Changes to a minibinder against UPF0311 protein E6G10_18845

The target was UPF0311 protein E6G10_18845 from Actinomycetota: MSARLPDPRLTHVYRLEATLAQPLDLGDIAQGHRRIVPLTGGTFTGPELNGTLLPGASADWQIVLPDGTALGDIRYTLQTDGGDLLYVQSRGVRHGSAEVLARLARGEDVDAGEYTFRTSTQIETAAPDLDWLNKGVFISVAGRQSAGVIYDTYLVE

The starting minibinder was: SEKEEEIEYYKRSFKGSIRNLKKQTKRLIDAIQNGASKEAIQQQADYVQKAIDRYELVTAQYEEAQQ

The predicted pose of the binder on its target:
Amino acid sequence: MSARLPDPRLTHVYRLEATLAQPLDLGDIAQGHRRIVPLTGGTFTGPELNGTLLPGASADWQIVLPDGTALGDIRYTLQTDGGDLLYVQSRGVRHGSAEVLARLARGEDVDAGEYTFRTSTQIETAAPDLDWLNKGVFISVAGRQSAGVIYDTYLVE
Amino acid sequence: SEKEEEIEYYKRSFKGSIRNLKKQTKRLIDAIQNGASKEAIQQQADYVQKAIDRYELVTAQYEEAQQ
Repeated sequence: MSARLPDPRLTHVYRLEATLAQPLDLGDIAQGHRRIVPLTGGTFTGPELNGTLLPGASADWQIVLPDGTALGDIRYTLQTDGGDLLYVQSRGVRHGSAEVLARLARGEDVDAGEYTFRTSTQIETAAPDLDWLNKGVFISVAGRQSAGVIYDTYLVE
Repeated sequence: SEKEEEIEYYKRSFKGSIRNLKKQTKRLIDAIQNGASKEAIQQQADYVQKAIDRYELVTAQYEEAQQ
């Protein structure tokens, strides 16, 4: 038997509650159906990290597959309540039954337990005391709301 | 248990708030000592106030979670 690797643990880092603008719908391209969903603001809270989402360069560059599965490519900038900037990149998948995906497409408020929305997440910052963010691997669990989106981000330990 | 996890979460928040309060206070002191502009000093003082507000909030949450 080879050496045993440690079991992973998840430690909650922040919850982001973000507002969304109307999607910019490019239509069908070679990769699938492209939709760009801007994030226009929001707040994040956590044990070590608290502040706001900065608009302007924050969006989800989605590809929607024929069965309604959304491949997310989400990038956003957070500013802590001490002025430090965090650049966040998330890539992932939102999937559920055809009925659930149709309800989401209509903008209905669907319980996050009825589908999956999971991303791998990386965080960058120049703040020296937050350098542990640069060295972490994170995941996010997300839920679509009628007026926005919630992301819970966890450090994989 | 869920209760124990809740207590640990607010304990982390409480400890984090103390670290941040110290950080923002040191930044304020440094700004004054380095002759930063009036506007920069005021901004840093506002960050200290936010850190105080957060500390008071999470202290109350941690105390409540332990009951």

All structures and binding outcomes here were predicted by computation, and none was measured in an experiment.

The first mutant changed binder tyrosine 47 to leucine, which seemed to hurt predicted binding badly. In the parent, this helix 2 ring lay against target Asp81, Gly82 and Gly83. With leucine, the binder could not be placed reliably. Glycines leave the backbone exposed, and a flat ring probably covered it better than a branched side chain could.

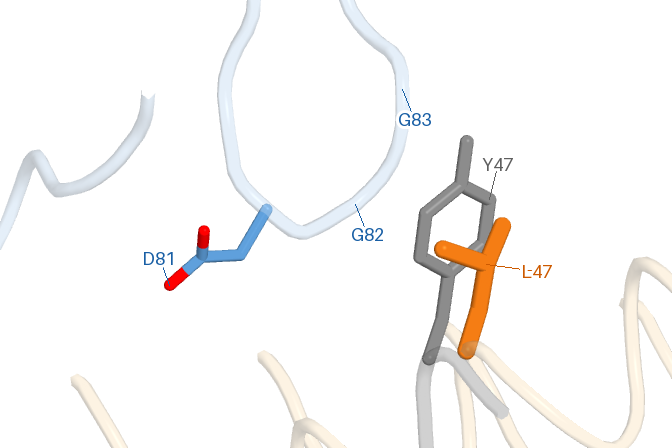
Tyrosine 47 to leucine by target Asp81, Gly82 and Gly83, with the old side chain gray, the new one orange and the target's residues blue. Each close-up shows one of several predicted models, with close polar atoms joined by dashes; the discussion ignores those that don't recur across predictions.

For the arginine 12 to tyrosine mutant, predicted affinity fell sharply. From helix 1, the arginine had hydrogen-bonded to the backbone of target His12 and rested on target Pro47. The mutant had no dependable pose, perhaps because a bulky, rigid ring fitted poorly there.

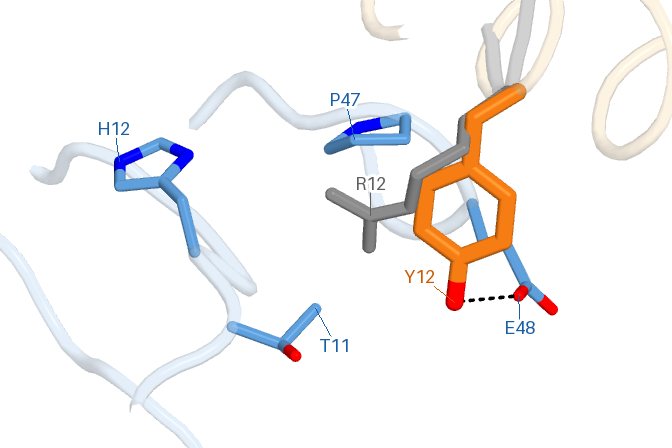
Arginine 12 to tyrosine, near target His12 and Pro47.

Changing lysine 23 to phenylalanine was predicted to be highly detrimental to binding relative to the parent. This helix 1 lysine had formed salt bridges with target Asp84 and Asp129. Phenylalanine still touched Asp129 but could not pair with a carboxylate, and the binder shifted. The acidic patch apparently needed a positive charge.

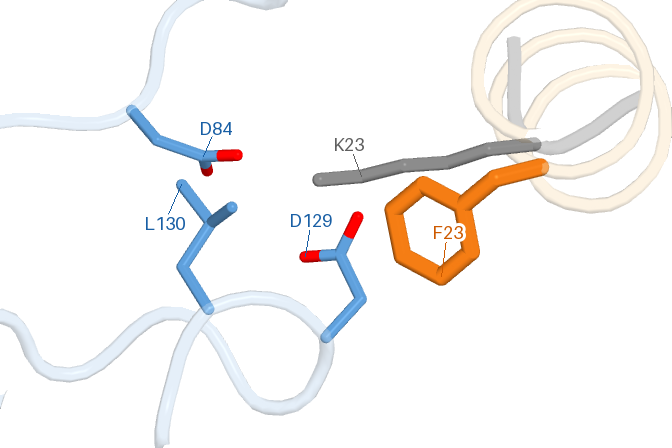
Lysine 23 to phenylalanine, with target Asp84, Asp129 and Leu130.

I'd call arginine 12 to proline with arginine 54 to lysine a heavy loss for predicted binding. Binder Arg54, on helix 2, had hydrogen-bonded to the backbone of target Gly46 and leaned on target Asn50, while Arg12 held the backbone of target His12. No convincing complex emerged, and either change could have been responsible.

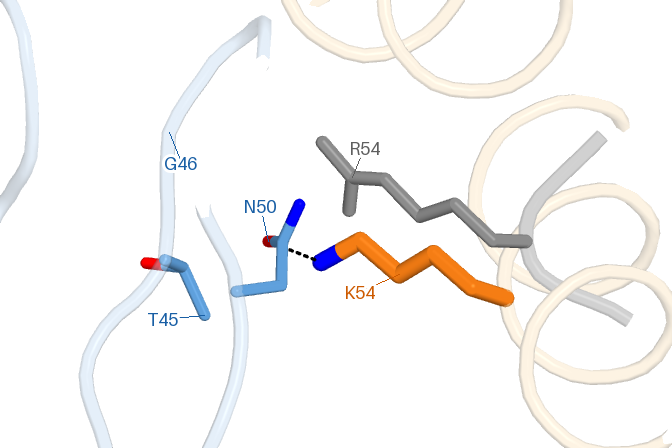
Arginine 54 to lysine, with target Thr45, Gly46 and Asn50.

The binder with arginine 12 to asparagine and arginine 54 to glutamine was a far weaker predicted hit than the parent, and its placement was uncertain. Amides can donate hydrogen bonds, but these shorter, neutral side chains may not have reached the target backbone as the arginines had.

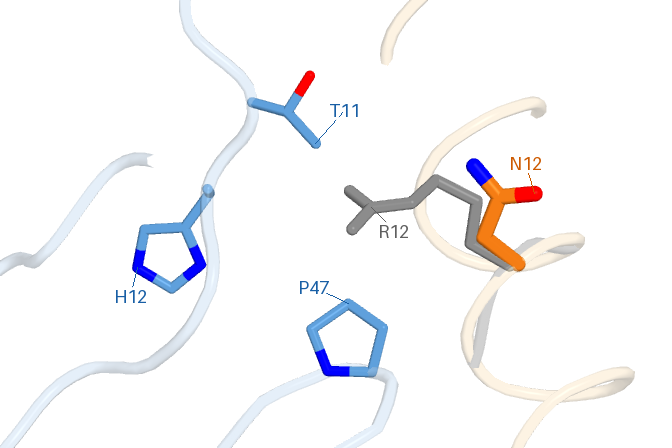
Arginine 12 to asparagine, laid onto the parent's pose near target His12 and Pro47.

Lysine 23 to arginine together with glutamine 24 to alanine seemed to hurt predicted binding. Binder Arg23 kept the salt bridge to target Asp129 and touched Leu130, but the bridge to target Asp84 was gone. Binder Gln24 had only grazed target Gly82, and alanine made no lasting contact. The lost bridge was a plausible cause, though the changes were not separated.

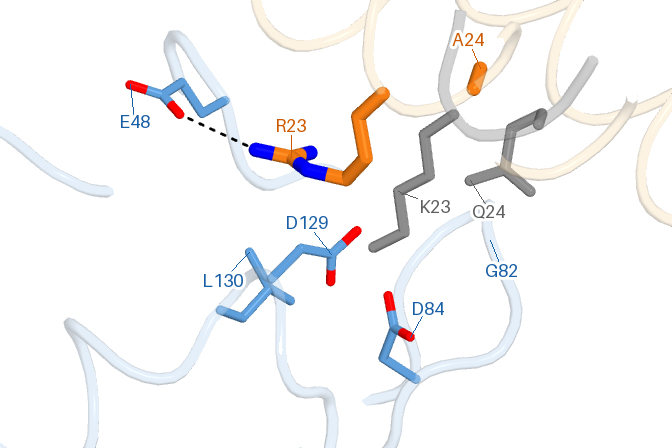
Lysine 23 to arginine and glutamine 24 to alanine, with target Gly82, Asp84, Asp129 and Leu130.

For the arginine 54 to glutamate mutant, computed affinity dropped steeply, and no reliable pose remained. A carboxylate cannot donate the hydrogen bond that arginine had made to the backbone of target Gly46, and the acidic surface probably repelled it as well. Here position 54 mattered on its own.

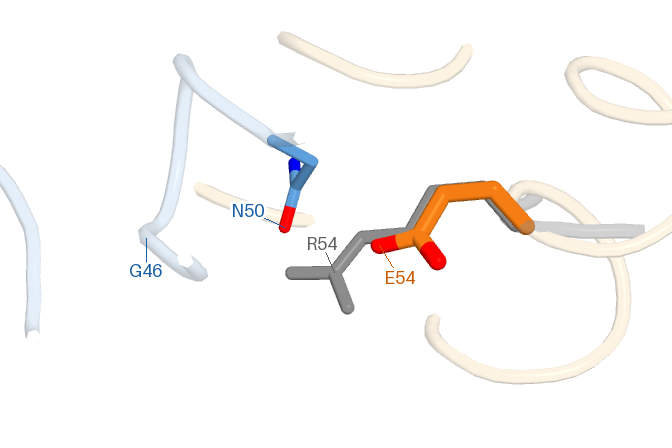
Arginine 54 to glutamate, beside target Gly46 and Asn50.

Lysine 23 to tyrosine was expected to be very damaging to binding compared with the parent. The binder no longer settled on the target. As with phenylalanine, a neutral ring could not replace the salt bridges to target Asp84 and Asp129, and the hydroxyl seemed no substitute for charge.

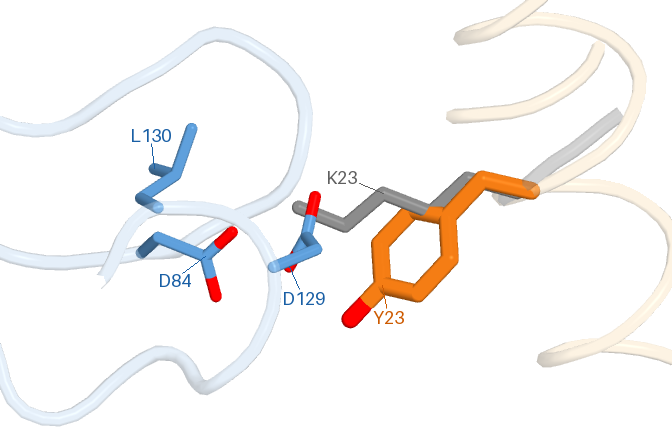
Lysine 23 to tyrosine, laid onto the parent's pose by target Asp84, Asp129 and Leu130.

I'd count arginine 27 to glutamate with lysine 50 to isoleucine as a large setback for predicted binding. Binder Arg27, on helix 1, had paired with target Asp84 and hydrogen-bonded to the backbone of Gly82. Binder Lys50, on helix 2, had paired with target Asp81. The mutant had no trustworthy pose, probably because it reversed one positive charge and removed another opposite these aspartates, though I could not divide the blame.

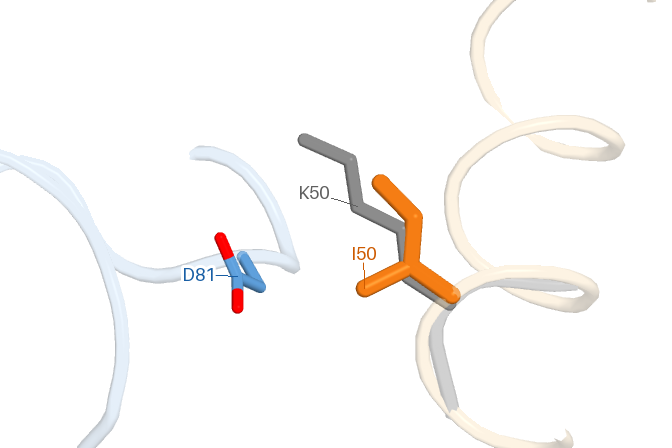
Lysine 50 to isoleucine, laid onto the parent's pose beside target Asp81.

With tyrosine 47 to phenylalanine, the binder was a predicted hit comparable to the parent. Phenylalanine covered target Asp81, Gly82 and Gly83 just as tyrosine had, suggesting that the ring did the work and the hydroxyl was dispensable. The parent kept its tyrosine.

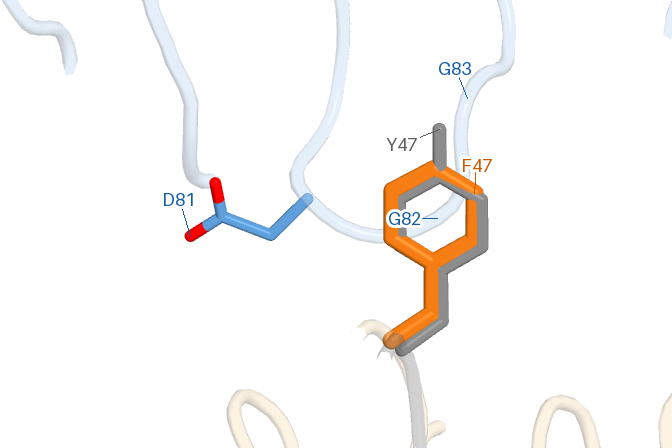
Tyrosine 47 to phenylalanine, with target Asp81, Gly82 and Gly83.

Tyrosine 47 to histidine appeared to weaken modelled binding. Histidine touched target Gly82 and gained a hydrogen bond to its backbone, but no longer covered Asp81 or Gly83, and binder Lys50 lost its salt bridge to target Asp81. The new bond apparently did not repay the coverage lost with a smaller, more polar ring.

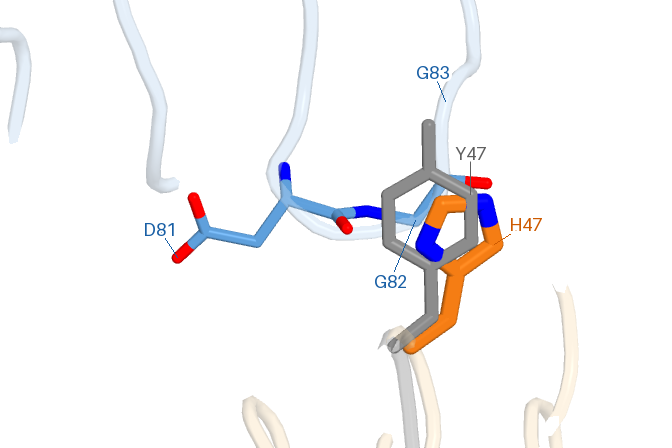
Tyrosine 47 to histidine, with target Asp81, Gly82 and Gly83.

For the mutant combining arginine 12 to proline with serine 13 to asparagine, predicted affinity improved. Binder Pro12 still rested on target Pro47, without arginine's hydrogen bond to target His12. Binder Asn13 only brushed target Gly46 and Pro47, whereas serine had packed against Pro47. Further along helix 1, Ser17 gained a backbone-to-backbone hydrogen bond with target Pro47. Binder Lys23 traded its salt bridge with target Asp84 for one with Glu48 and added a hydrogen bond to the backbone of Asp129, while binder Tyr9 left target His12 and Pro47.

I read this as helix 1 reseating on the target, with neither change creditable alone. It also hinted that lysine 54 had been the trouble in the earlier proline mutant, although that one lacked Asn13. This design became the parent.

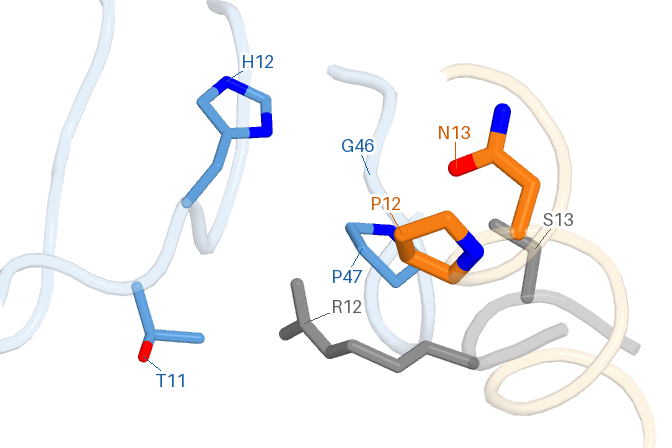
Arginine 12 to proline and serine 13 to asparagine, near target His12, Gly46 and Pro47.

Relative to this new parent, lysine 50 to leucine was predicted to be strongly detrimental to binding. The lysine had lain against target Asp81, and with leucine no credible complex formed. Although it made no salt bridge in this parent, its positive charge probably suited the acidic loop better than a purely hydrophobic group.

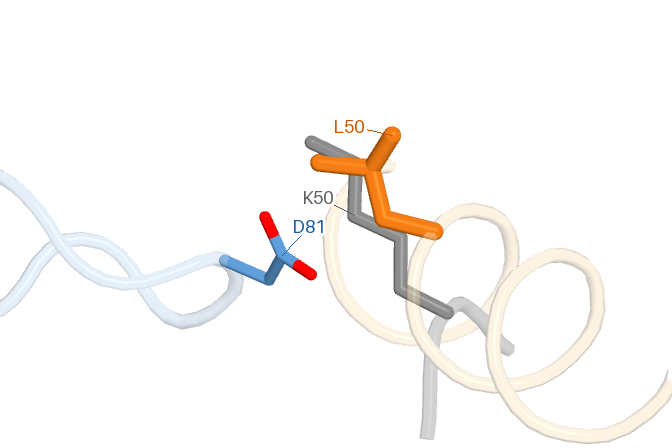
Lysine 50 to leucine, beside target Asp81.

I'd call serine 17 to methionine a major loss for computed binding. Binder Ser17 had bonded to target Pro47 through the backbone, which methionine could in principle also do, yet the mutant could not be positioned with any certainty. The longer side chain may have prevented the chains from approaching closely enough.

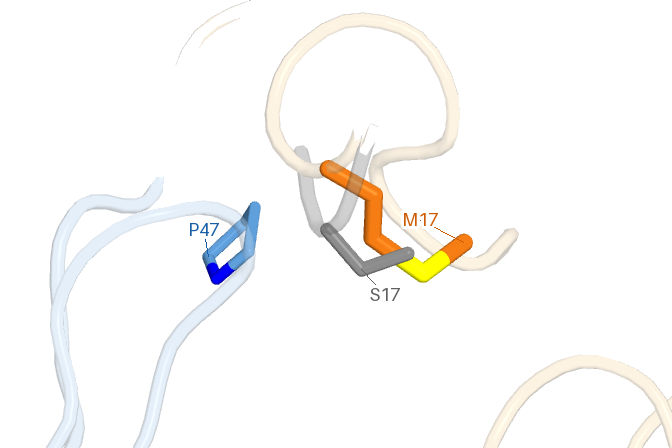
Serine 17 to methionine, laid onto the parent's pose by target Pro47.

The binder with lysine 23 to arginine alone was a stronger predicted hit than the parent. Arginine kept the lysine's salt bridge to target Glu48, its hydrogen bond to the backbone of Asp129, and its packing against Asp129 and Leu130. Elsewhere, binder Arg19 gained packing against target Glu48, binder Arg27 lost its hydrogen bond to target Gly82, and binder Lys50 came away from target Asp81.

These contacts did not obviously explain the gain, though the broad guanidinium may have spanned target Glu48 and Asp129 more comfortably. The same change had fared worse alongside alanine 24 in the starting design, so its value seemed to depend on its surroundings. Arg23 was carried forward with Pro12 and Asn13.

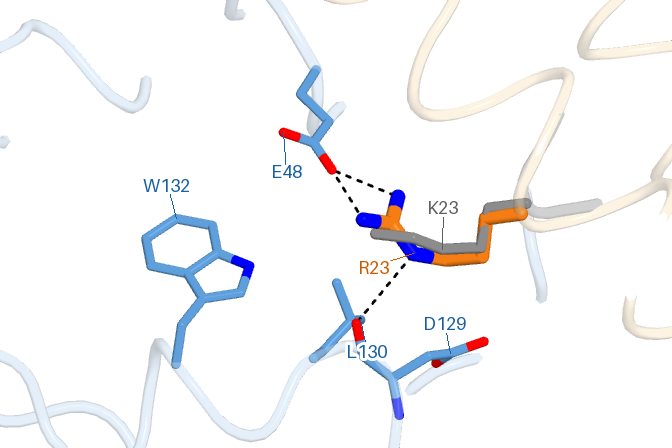
Lysine 23 to arginine, with target Glu48, Asp129, Leu130 and Trp132.

Changing proline 12 back to arginine, along with glycine 16 to serine, seemed to hurt predicted binding severely. Binder Pro12 had sat on target Pro47, and Gly16 had lightly touched target Pro47 and Glu48. The mutant lacked a well-defined pose. Arginine might have undone the seating of helix 1, or serine might have crowded the target loop.

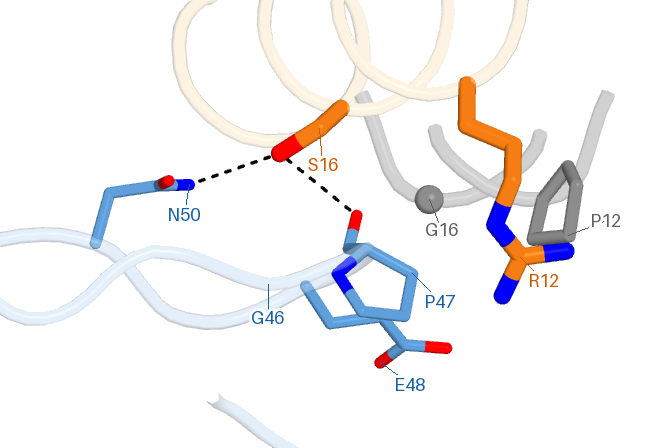
Proline 12 to arginine and glycine 16 to serine, near target Gly46, Pro47, Glu48 and Asn50.

For the mutant with asparagine 13 to alanine and lysine 22 to isoleucine, modelled affinity declined. Alanine still grazed target Pro47 but no longer Gly46, and binder position 22, also on helix 1, made no persistent contact with either side chain. Such small differences in contact left the decline unexplained.

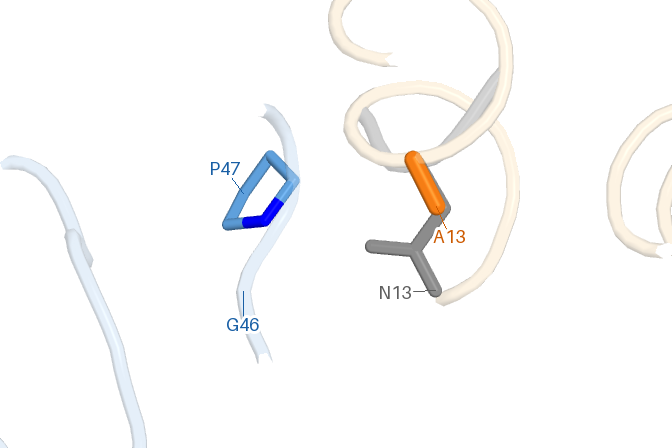
Asparagine 13 to alanine, by target Gly46 and Pro47.

Arginine 19 to lysine was predicted to be neutral for binding relative to the parent. This helix 1 residue still lay against target Glu48 but lost its salt bridge to it. That bridge apparently added little, perhaps because lysine kept a positive charge nearby. The parent retained Arg19.

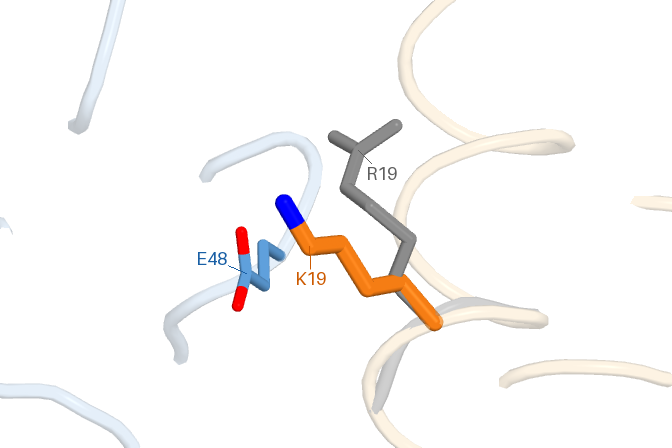
Arginine 19 to lysine, beside target Glu48.

I'd judge glycine 16 to serine, made alone, a severe loss for predicted binding. Glycine had only skimmed target Pro47 and Glu48, yet with serine the binder found no reliable placement. The light contact probably marked a spot with no room for a side chain. Serine alone was thus enough to account for the earlier double mutant's result, leaving the effect of restoring Arg12 unknown.

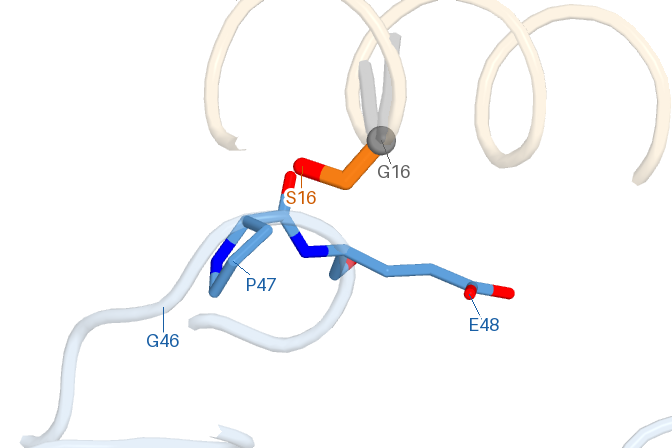
Glycine 16 to serine, laid onto the parent's pose by target Gly46, Pro47 and Glu48.

The best design carried arginine 12 to proline, serine 13 to asparagine and lysine 23 to arginine, and was predicted to bind far better than the start: SEKEEEIEYYKPNFKGSIRNLKRQTKRLIDAIQNGASKEAIQQQADYVQKAIDRYELVTAQYEEAQQ

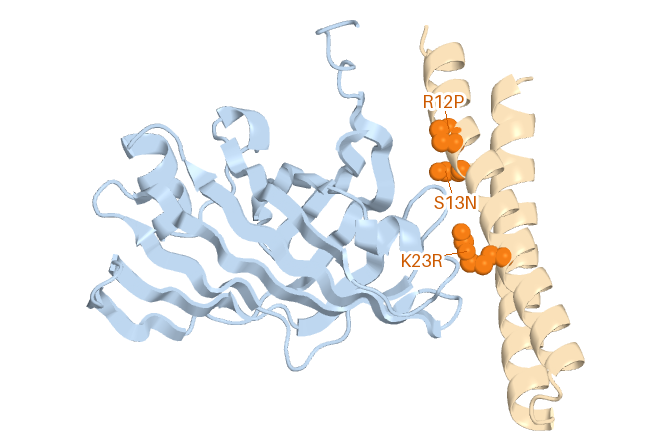
The whole final complex, with the target pale blue, the binder pale orange and the side chains that differ from the start as orange spheres.

Overall, the predictions favored a binder that fitted closely against the target's Gly46 to Glu48 loop and offered positive charge to its acidic side chains. On helix 1, that meant Pro12 and Asn13 as a pair, glycine at 16, and a small serine at 17 with its backbone bonded to target Pro47. Arginine or lysine served at binder position 19. In that setting arginine was preferred at 23, linking target Glu48 to the backbone of Asp129, while binder Arg27 paired with target Asp84 and Asp129. On helix 2, the predictions favored tyrosine or phenylalanine at 47 over target Asp81 to Gly83, and arginine at 54 for the backbone of target Gly46. Lysine at 50 also looked worth keeping, although it had no steady contact in the final complex.

The changes to avoid in the binder, on these predictions, were added bulk at 16 or 17, tyrosine at 12, aromatic rings at 23, leucine or histidine at 47, leucine at 50 and glutamate at 54. Glutamate at 27 was suspect too, though it was only tried alongside another change.